# Pairing a minibinder with a Citrobacter fimbrial protein

A site built largely from β-strands poses two chemical problems at once. Its backbone needs hydrogen-bond partners in the right register, while its mixed polar and nonpolar side chains need neighbors of suitable shape and character. Here a 64-residue minibinder addresses such a site on a fimbrial-type adhesion domain-containing protein from Citrobacter.

Target: MQQQMKYVLPALCLACPAYAAEINIGGHVVASPCVVDIASQNQSVNFGQLRLNEMRADGNASAWKSFEVRLFKCPAGTTSVDVTFNGQPAVEDPTLYASTGTAANAAVQMAQDTNKAQVQGNGSSMNVLVDAQRKATFLLAGRVIVSDTTLPGTFNSLVQMNFTYR

Starting binder: MTRVKIKDPKGKEFEAYFSKSGIYNPQKNNLFLLIDSNKPSEKELFEIQKKILKEQFDLTVEED

Modelled complex:
Amino acid sequence: MQQQMKYVLPALCLACPAYAAEINIGGHVVASPCVVDIASQNQSVNFGQLRLNEMRADGNASAWKSFEVRLFKCPAGTTSVDVTFNGQPAVEDPTLYASTGTAANAAVQMAQDTNKAQVQGNGSSMNVLVDAQRKATFLLAGRVIVSDTTLPGTFNSLVQMNFTYR
Amino acid sequence: MTRVKIKDPKGKEFEAYFSKSGIYNPQKNNLFLLIDSNKPSEKELFEIQKKILKEQFDLTVEED
Repeated sequence: MQQQMKYVLPALCLACPAYAAEINIGGHVVASPCVVDIASQNQSVNFGQLRLNEMRADGNASAWKSFEVRLFKCPAGTTSVDVTFNGQPAVEDPTLYASTGTAANAAVQMAQDTNKAQVQGNGSSMNVLVDAQRKATFLLAGRVIVSDTTLPGTFNSLVQMNFTYR
Repeated sequence: MTRVKIKDPKGKEFEAYFSKSGIYNPQKNNLFLLIDSNKPSEKELFEIQKKILKEQFDLTVEED
């Protein structure tokens, strides 16, 4: 009978949708980022007007100023945040950040607010846990350091914080 | 808060968010935290941060 010629078929059509692909789940599972809460970081770390002679009389430093950097909306798979700090080291003490302002040889010391022996200079790192409200908070403190070569003027420094999520 | 474009030394561009407290780049997961001793205007703060980004981090900020 002629059954063999009738199925001249669409067998050619299945050339290849095959694929695939959809199932190929190659990839890396990484912790998803939190969002920096820049709006609630609503003020610069601002020391206001500092008096050089008063700092020199008080151990060559300003008072510590505490501040926070907050992250929120941390995804459920993200349990902690690492930060690495980068900035221009001060010439006289590379654990401090240099100023670009008009006050020559003024510098900023940054540390963990909960342990000020833990200085966070250029290339340093710290880790904080994500809390039950899906937030992570870096508790920091800064102060201005002066020396015999410091001149009056303005202070400006920009410190880079690079976040990595676990 | 103002959206800006930041160009790295290789010419790659990123969208970032400028504020008086610093510059946030969500694509790079970084924040440039501003530490200062005065209260400049927001325009002065923008110029200060732009200058530091170029001089210390080799990043170019473009408005718009």

All structures and outcomes here come from computer prediction, not from experiment.

Binder residues 29–36 form a strand that pairs with the target's 157–163 and 45–47 segments, with a binder helix alongside. Each mutant is compared with the template, the best design up to that point. Replaced residues always belong to the binder, and the partners they touch to the target.

## 1. D36F/F57Y

Asp36 pairs with the backbone of target Val45 and Phe47 and hydrogen-bonds to Asn46, while helical Phe57 rests on Gln160. The mutant is predicted to diminish binding sharply. No reliable complex emerges. Phenylalanine cannot supply the aspartate's side-chain hydrogen bond, but either replacement could be responsible.

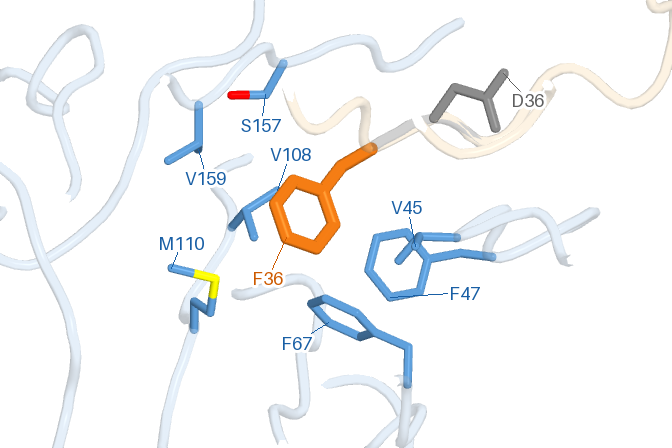
D36F near target Val45, Phe47 and Ser157, with the old side chain gray, the new one orange and target residues blue, as in all close-ups. Each close-up shows one of several predicted models, with close polar atoms joined by dashes; some don't hold up in repeat predictions, and the text doesn't count them.

## 2. L31K/F57M

Leu31 sits against target Val69, Met161 and Phe163, and Phe57 against Gln160. These replacements are expected to reduce affinity greatly. The binder's placement becomes uncertain. A charge among nonpolar side chains is a plausible cost, though the lost ring at 57 may also matter.

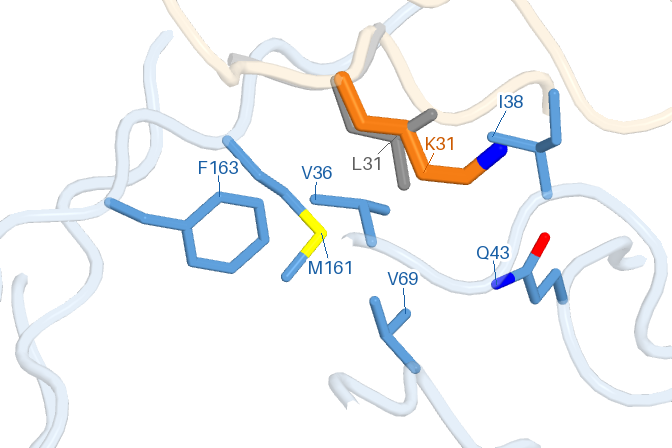
L31K beside target Val69, Met161 and Phe163.

## 3. L31I/Q56N

Leu31 again changes at the Val69/Met161/Phe163 patch, along with helical Gln56, which touches target Gln88. Predicted binding is essentially unchanged, and the template stays. Ile31 keeps Val69 and Met161 but loses Phe163, and Asn56 still reaches Gln88. Both replacements preserve the original chemical character, which probably explains the tolerance.

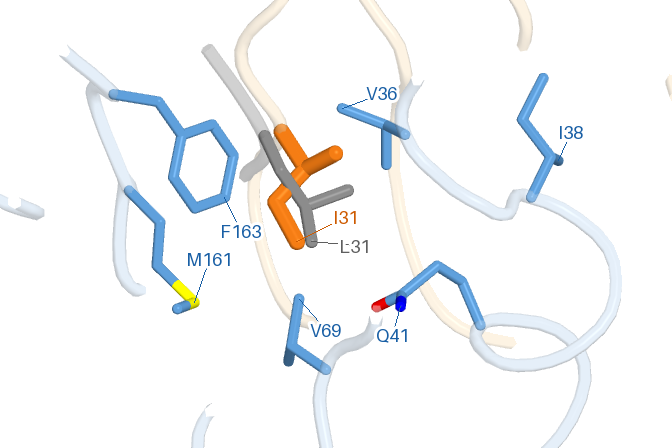
L31I beside target Val69, Met161 and Phe163.

## 4. N29Q/L31F

Asn29 pairs with the backbone of target Phe163 and touches Tyr165; Leu31 occupies the neighboring nonpolar patch. This mutant is predicted to boost binding and becomes the template.

Gln29 adds a hydrogen bond to Tyr165 and a contact with Pro33. Phe31 retains Val69 and Phe163 and extends to target Val36 and Ile38. A longer amide and a broader ring may each fill the site better, but their contributions cannot be separated.

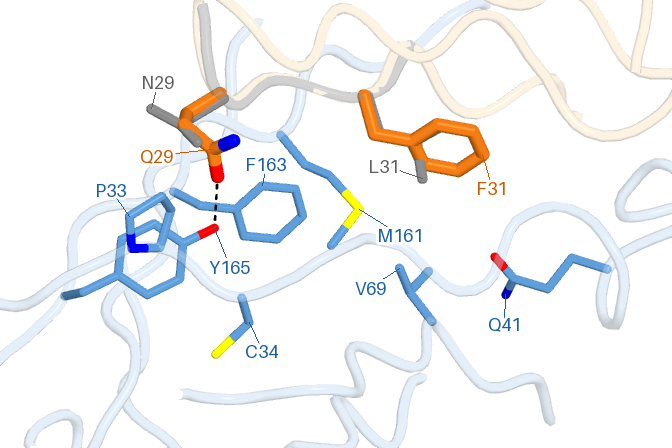
N29Q and L31F among target Pro33, Val69, Phe163 and Tyr165.

## 5. Y24L/D36F

Tyr24, on another binder strand, covers target Val35 and Val36 and hydrogen-bonds to the latter's backbone. Asp36 now bonds to Ser44 and Asn46. A large reduction in affinity is expected. Leu24 touches only Val36, and Phe36 keeps the backbone pairing but merely leans on Ser44 and Asn46. Losing polar contacts at both positions is a likely cause.

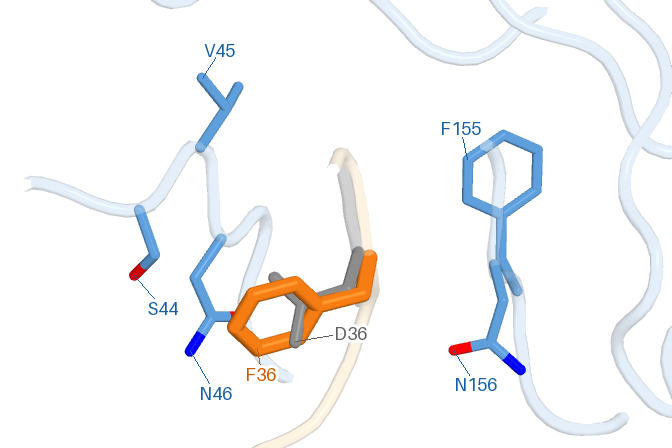
D36F beside target Ser44, Val45 and Asn46.

## 6. Q29Y

Gln29 lies against target Pro33 and Tyr165, bonding to Tyr165 and to the Phe163 backbone. This single replacement is predicted to diminish binding severely. Tyr29 loses those interactions and only grazes target residues 160–163. The rigid ring apparently cannot fit where the flexible amide does.

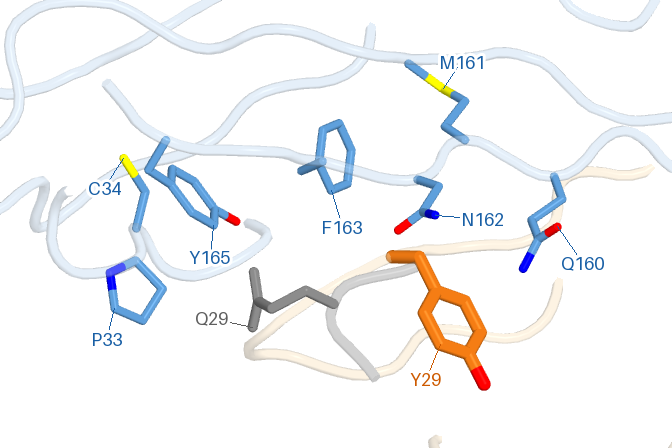
Q29Y near target Pro33, Phe163 and Tyr165.

## 7. Y24T/F32I

Tyr24 bonds to the backbone of target Val36, and Phe32 lies across Leu158 and Gln160. Together the replacements are expected to reduce affinity drastically. The prediction yields no dependable arrangement. Both exchange a ring for a short, branched side chain, so lost reach and coverage may be to blame.

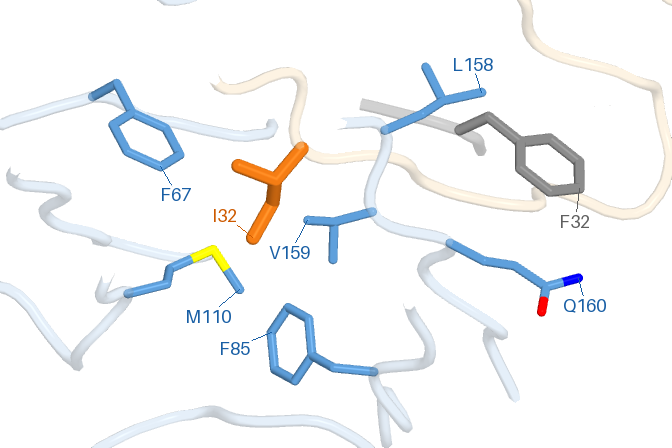
F32I, overlaid on the template's pose, with target Leu158, Val159 and Gln160.

## 8. F31K/D36E

Phe31 contacts target Val36, Ile38, Val69 and Phe163, while Asp36 bonds to Ser44 and Asn46. The pair is predicted to diminish binding. Glu36 preserves those bonds and also touches Asn156. Lys31 keeps its backbone pairing but, of the ring's partners, retains only Phe163. Lost nonpolar packing looks the likelier cost, although this mutant, unlike the earlier lysine mutant, still docks.

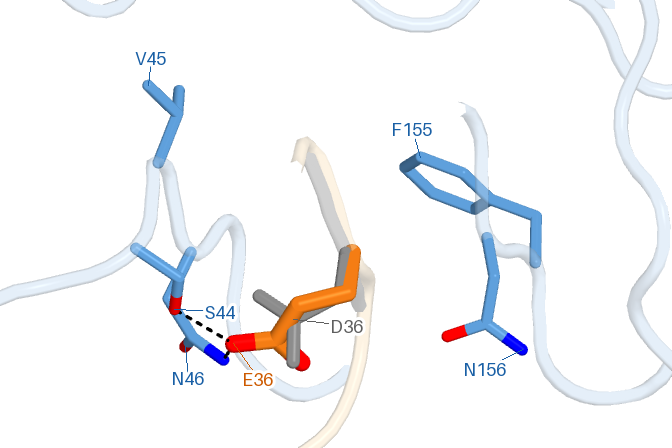
D36E beside target Ser44, Asn46 and Asn156.

## 9. S21E/I35H

Ser21, in a loop, bonds to the backbone of target Gln41. Ile35 nestles among Val45, Phe47 and Val108. Affinity is expected to fall steeply, and the binder finds no well-defined position. A polar imidazole probably suits that hydrophobic pocket poorly, though the new loop charge could contribute.

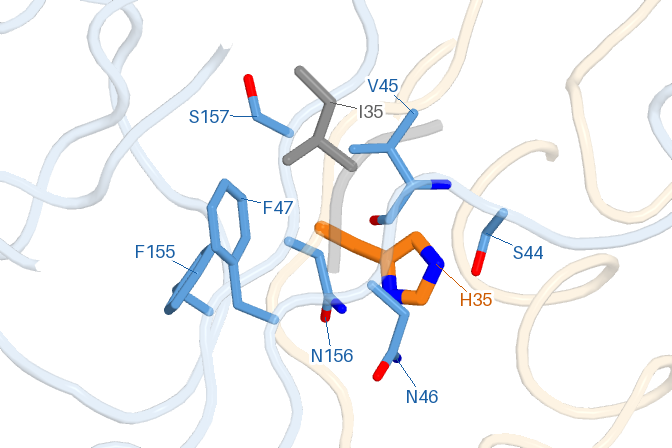
I35H, overlaid on the template's pose, with target Val45, Phe47 and Ser157.

## 10. I35T/I52H

Ile35 fills the pocket by target Val45 and Phe47, and helical Ile52 touches Thr100 and Leu158. The mutant is predicted to diminish binding greatly. Again there is no trustworthy complex. Threonine keeps isoleucine's branching but is smaller and polar, suggesting that the pocket needs hydrocarbon bulk. His52 remains an alternative explanation.

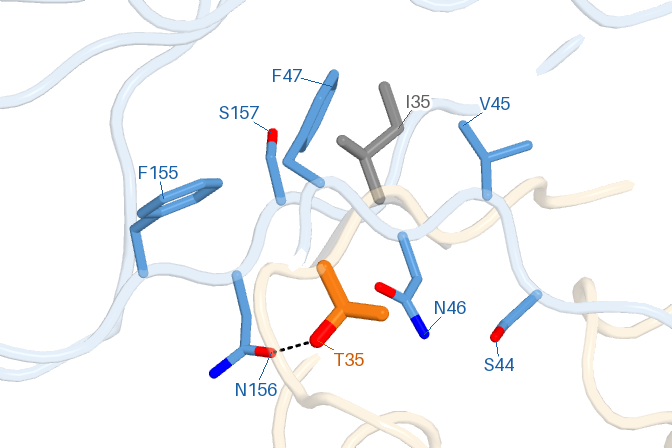
I35T beside target Val45, Phe47 and Ser157.

## 11. N30F/F57Y

Asn30 touches target Asn162, and Phe57 touches Gln160. These replacements are expected to reduce affinity substantially. Both contacts persist, and Tyr57 even adds hydrogen bonds to the backbone of Asn86 and Leu158. The contacts do not explain so large a loss.

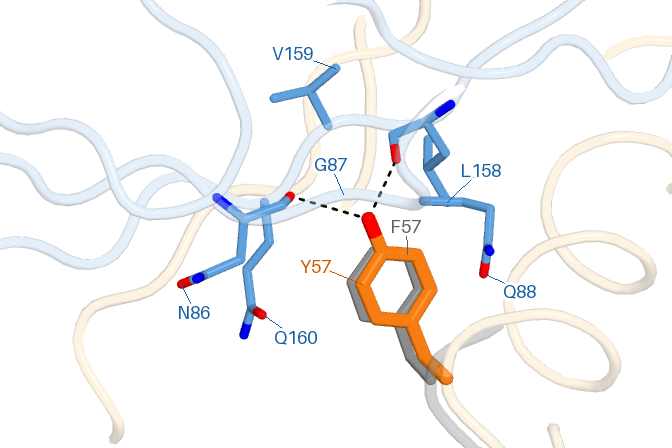
F57Y among target Asn86, Leu158 and Gln160.

## 12. S21G/Q29M

Ser21 bonds to the backbone of target Gln41, and Gln29 to Tyr165. Predicted binding is much diminished. Gly21 forms backbone bonds with Gln41 and Gln43. Met29 keeps the packing on Pro33 and Tyr165 but loses the side-chain hydrogen bond. That loss may matter, as may glycine's greater flexibility.

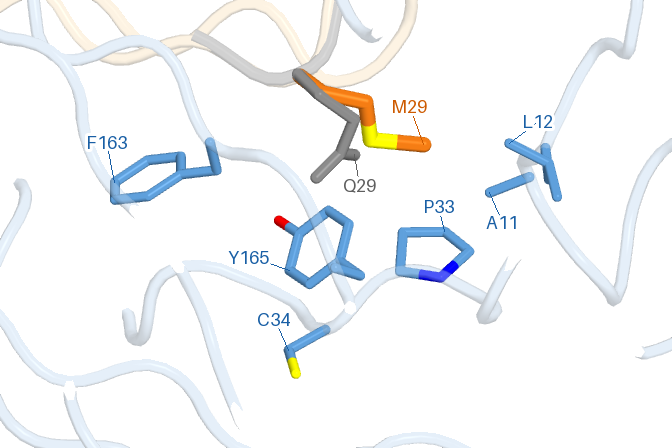
Q29M beside target Pro33, Phe163 and Tyr165.

## 13. F31S/L34H

Phe31 spans the nonpolar patch around target Val69, while Leu34 touches Ser44 and Leu158. The combination is expected to reduce affinity sharply. No binding mode can be assigned with confidence. Serine would leave much of the patch uncovered, a plausible cause that this mutant alone cannot establish.

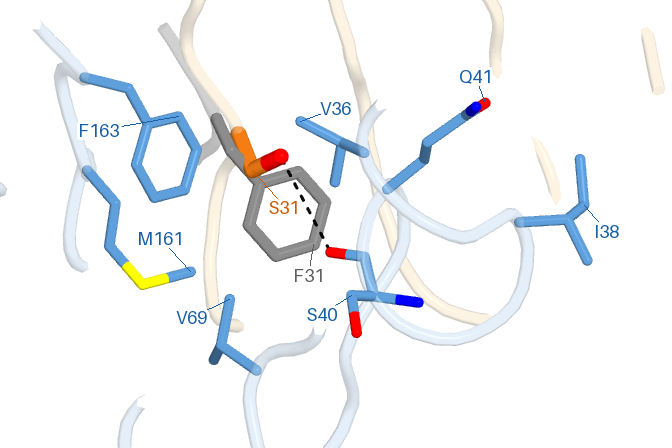
F31S near target Val36, Ile38, Val69 and Phe163.

## 14. N30S/L34H

Asn30 rests on target Asn162, and Leu34 lies between Ser44 and Leu158. This mutant is expected to enhance affinity, and both replacements enter the template.

Ser30 hydrogen-bonds to Gln160 and Asn162. His34 keeps the leucine's contacts and adds a bond to Asn156. This amide-rich surface appears to welcome polar partners, although neither replacement can be credited alone. Since His34 is accommodated here, Ser31 is the likelier culprit in the preceding mutant.

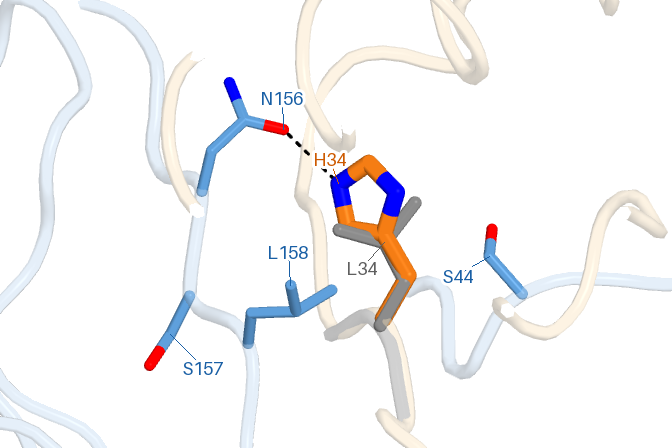
L34H among target Ser44, Asn156 and Leu158.

## 15. D36T

Asp36 bonds to target Ser44 and Asn46 while its backbone pairs with Val45 and Phe47. The replacement is predicted to boost binding and is carried forward.

Thr36 retains the pairing, rests on Asn46 and hydrogen-bonds to Asn156 instead. In the following loop, binder Asn38 and Lys39 gain bonds through their backbones to target Gly48 and Asn46, although His34 loses its pairing with Val45. Threonine favors β-strands and, unlike phenylalanine, offers a polar group, which may explain the benefit.

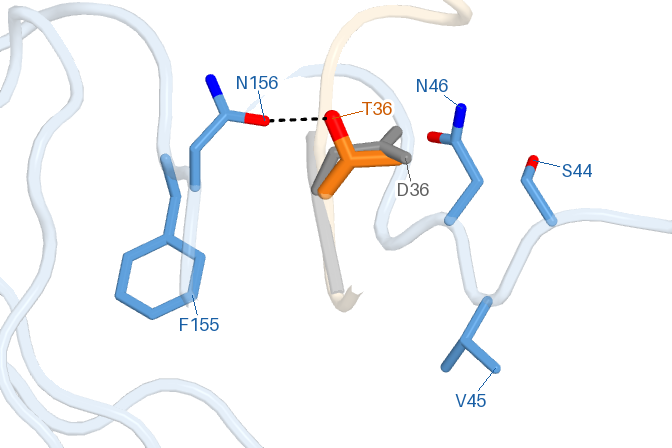
D36T beside target Ser44, Asn46 and Asn156.

## 16. S30D

Ser30 hydrogen-bonds to target Gln160 and Asn162. Expected affinity stays about the same, so the template keeps serine. Asp30 bonds to the same amides and also packs against Gln160. A short hydrogen-bonding side chain seems sufficient here, charged or not.

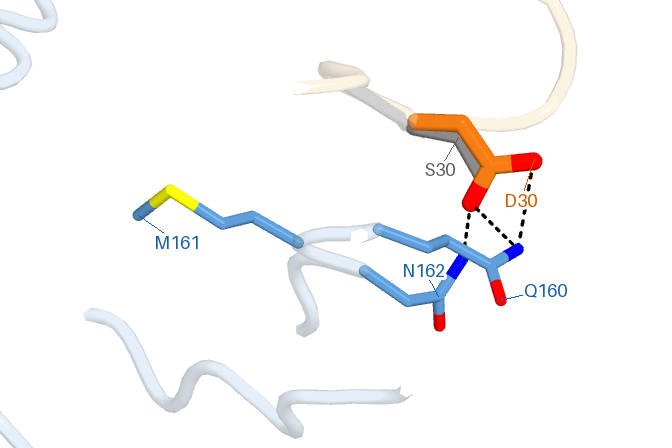
S30D beside target Gln160, Met161 and Asn162.

## 17. F32Y/S37M

Phe32 covers target Leu158 and Gln160. Ser37, just past the strand, bonds to the Phe155 backbone through both its main chain and its hydroxyl. The mutant is predicted to diminish binding. Tyr32 gains a bond to Gln160 but loses Leu158, while binder Ser30 loses its own bond to Gln160. Met37 reaches Leu50 but gives up the hydroxyl bond. The new contacts apparently fail to repay those lost.

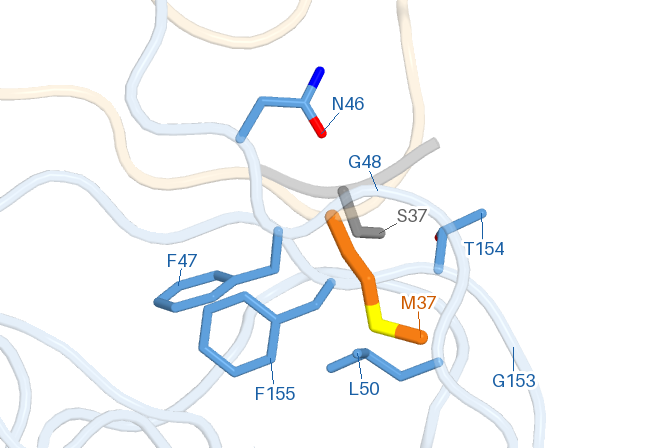
S37M near target Phe47, Leu50 and Phe155.

## What the predictions favor

The best design is the mutant from section 15, carrying N29Q/N30S/L31F/L34H/D36T. It is predicted to bind far better than the starting binder, with a confidently modelled interface.

Final binder: MTRVKIKDPKGKEFEAYFSKSGIYNPQKQSFFLHITSNKPSEKELFEIQKKILKEQFDLTVEED

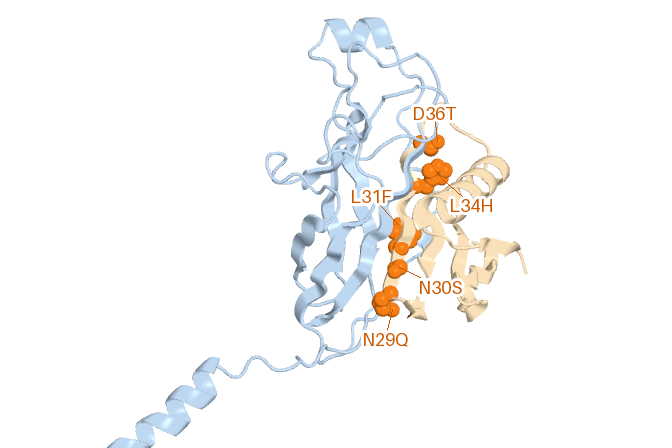
The final complex, with the target pale blue, the binder pale orange and side chains that differ from the start as orange spheres.

The predictions favor a binder strand that pairs with the target backbone and presents two chemically different faces. One is hydrophobic: Phe31 covers the patch around target Val69 and Phe163, Leu33 (never varied) meets Phe67, and Ile35 sits among Val45, Phe47 and Val108. The other is largely polar: serine or aspartate at 30 bonds to target Gln160 and Asn162, and His34 and Thr36 bond to Asn156, with Phe32 between them covering Leu158.

Around this core, the predictions favor a flexible amide at 29 for target Tyr165, and keeping Tyr24 and Ser37 for their bonds to the target backbone. The helix supplies nonpolar cover for target Leu158, including Ile52 and Phe57.

The clearest replacement to avoid is tyrosine at 29. Polar or charged side chains at 31 and 35, phenylalanine at 30 or 36, smaller residues at 24 and tyrosine at 57 also accompany weaker predicted binding, though each appears only alongside another replacement.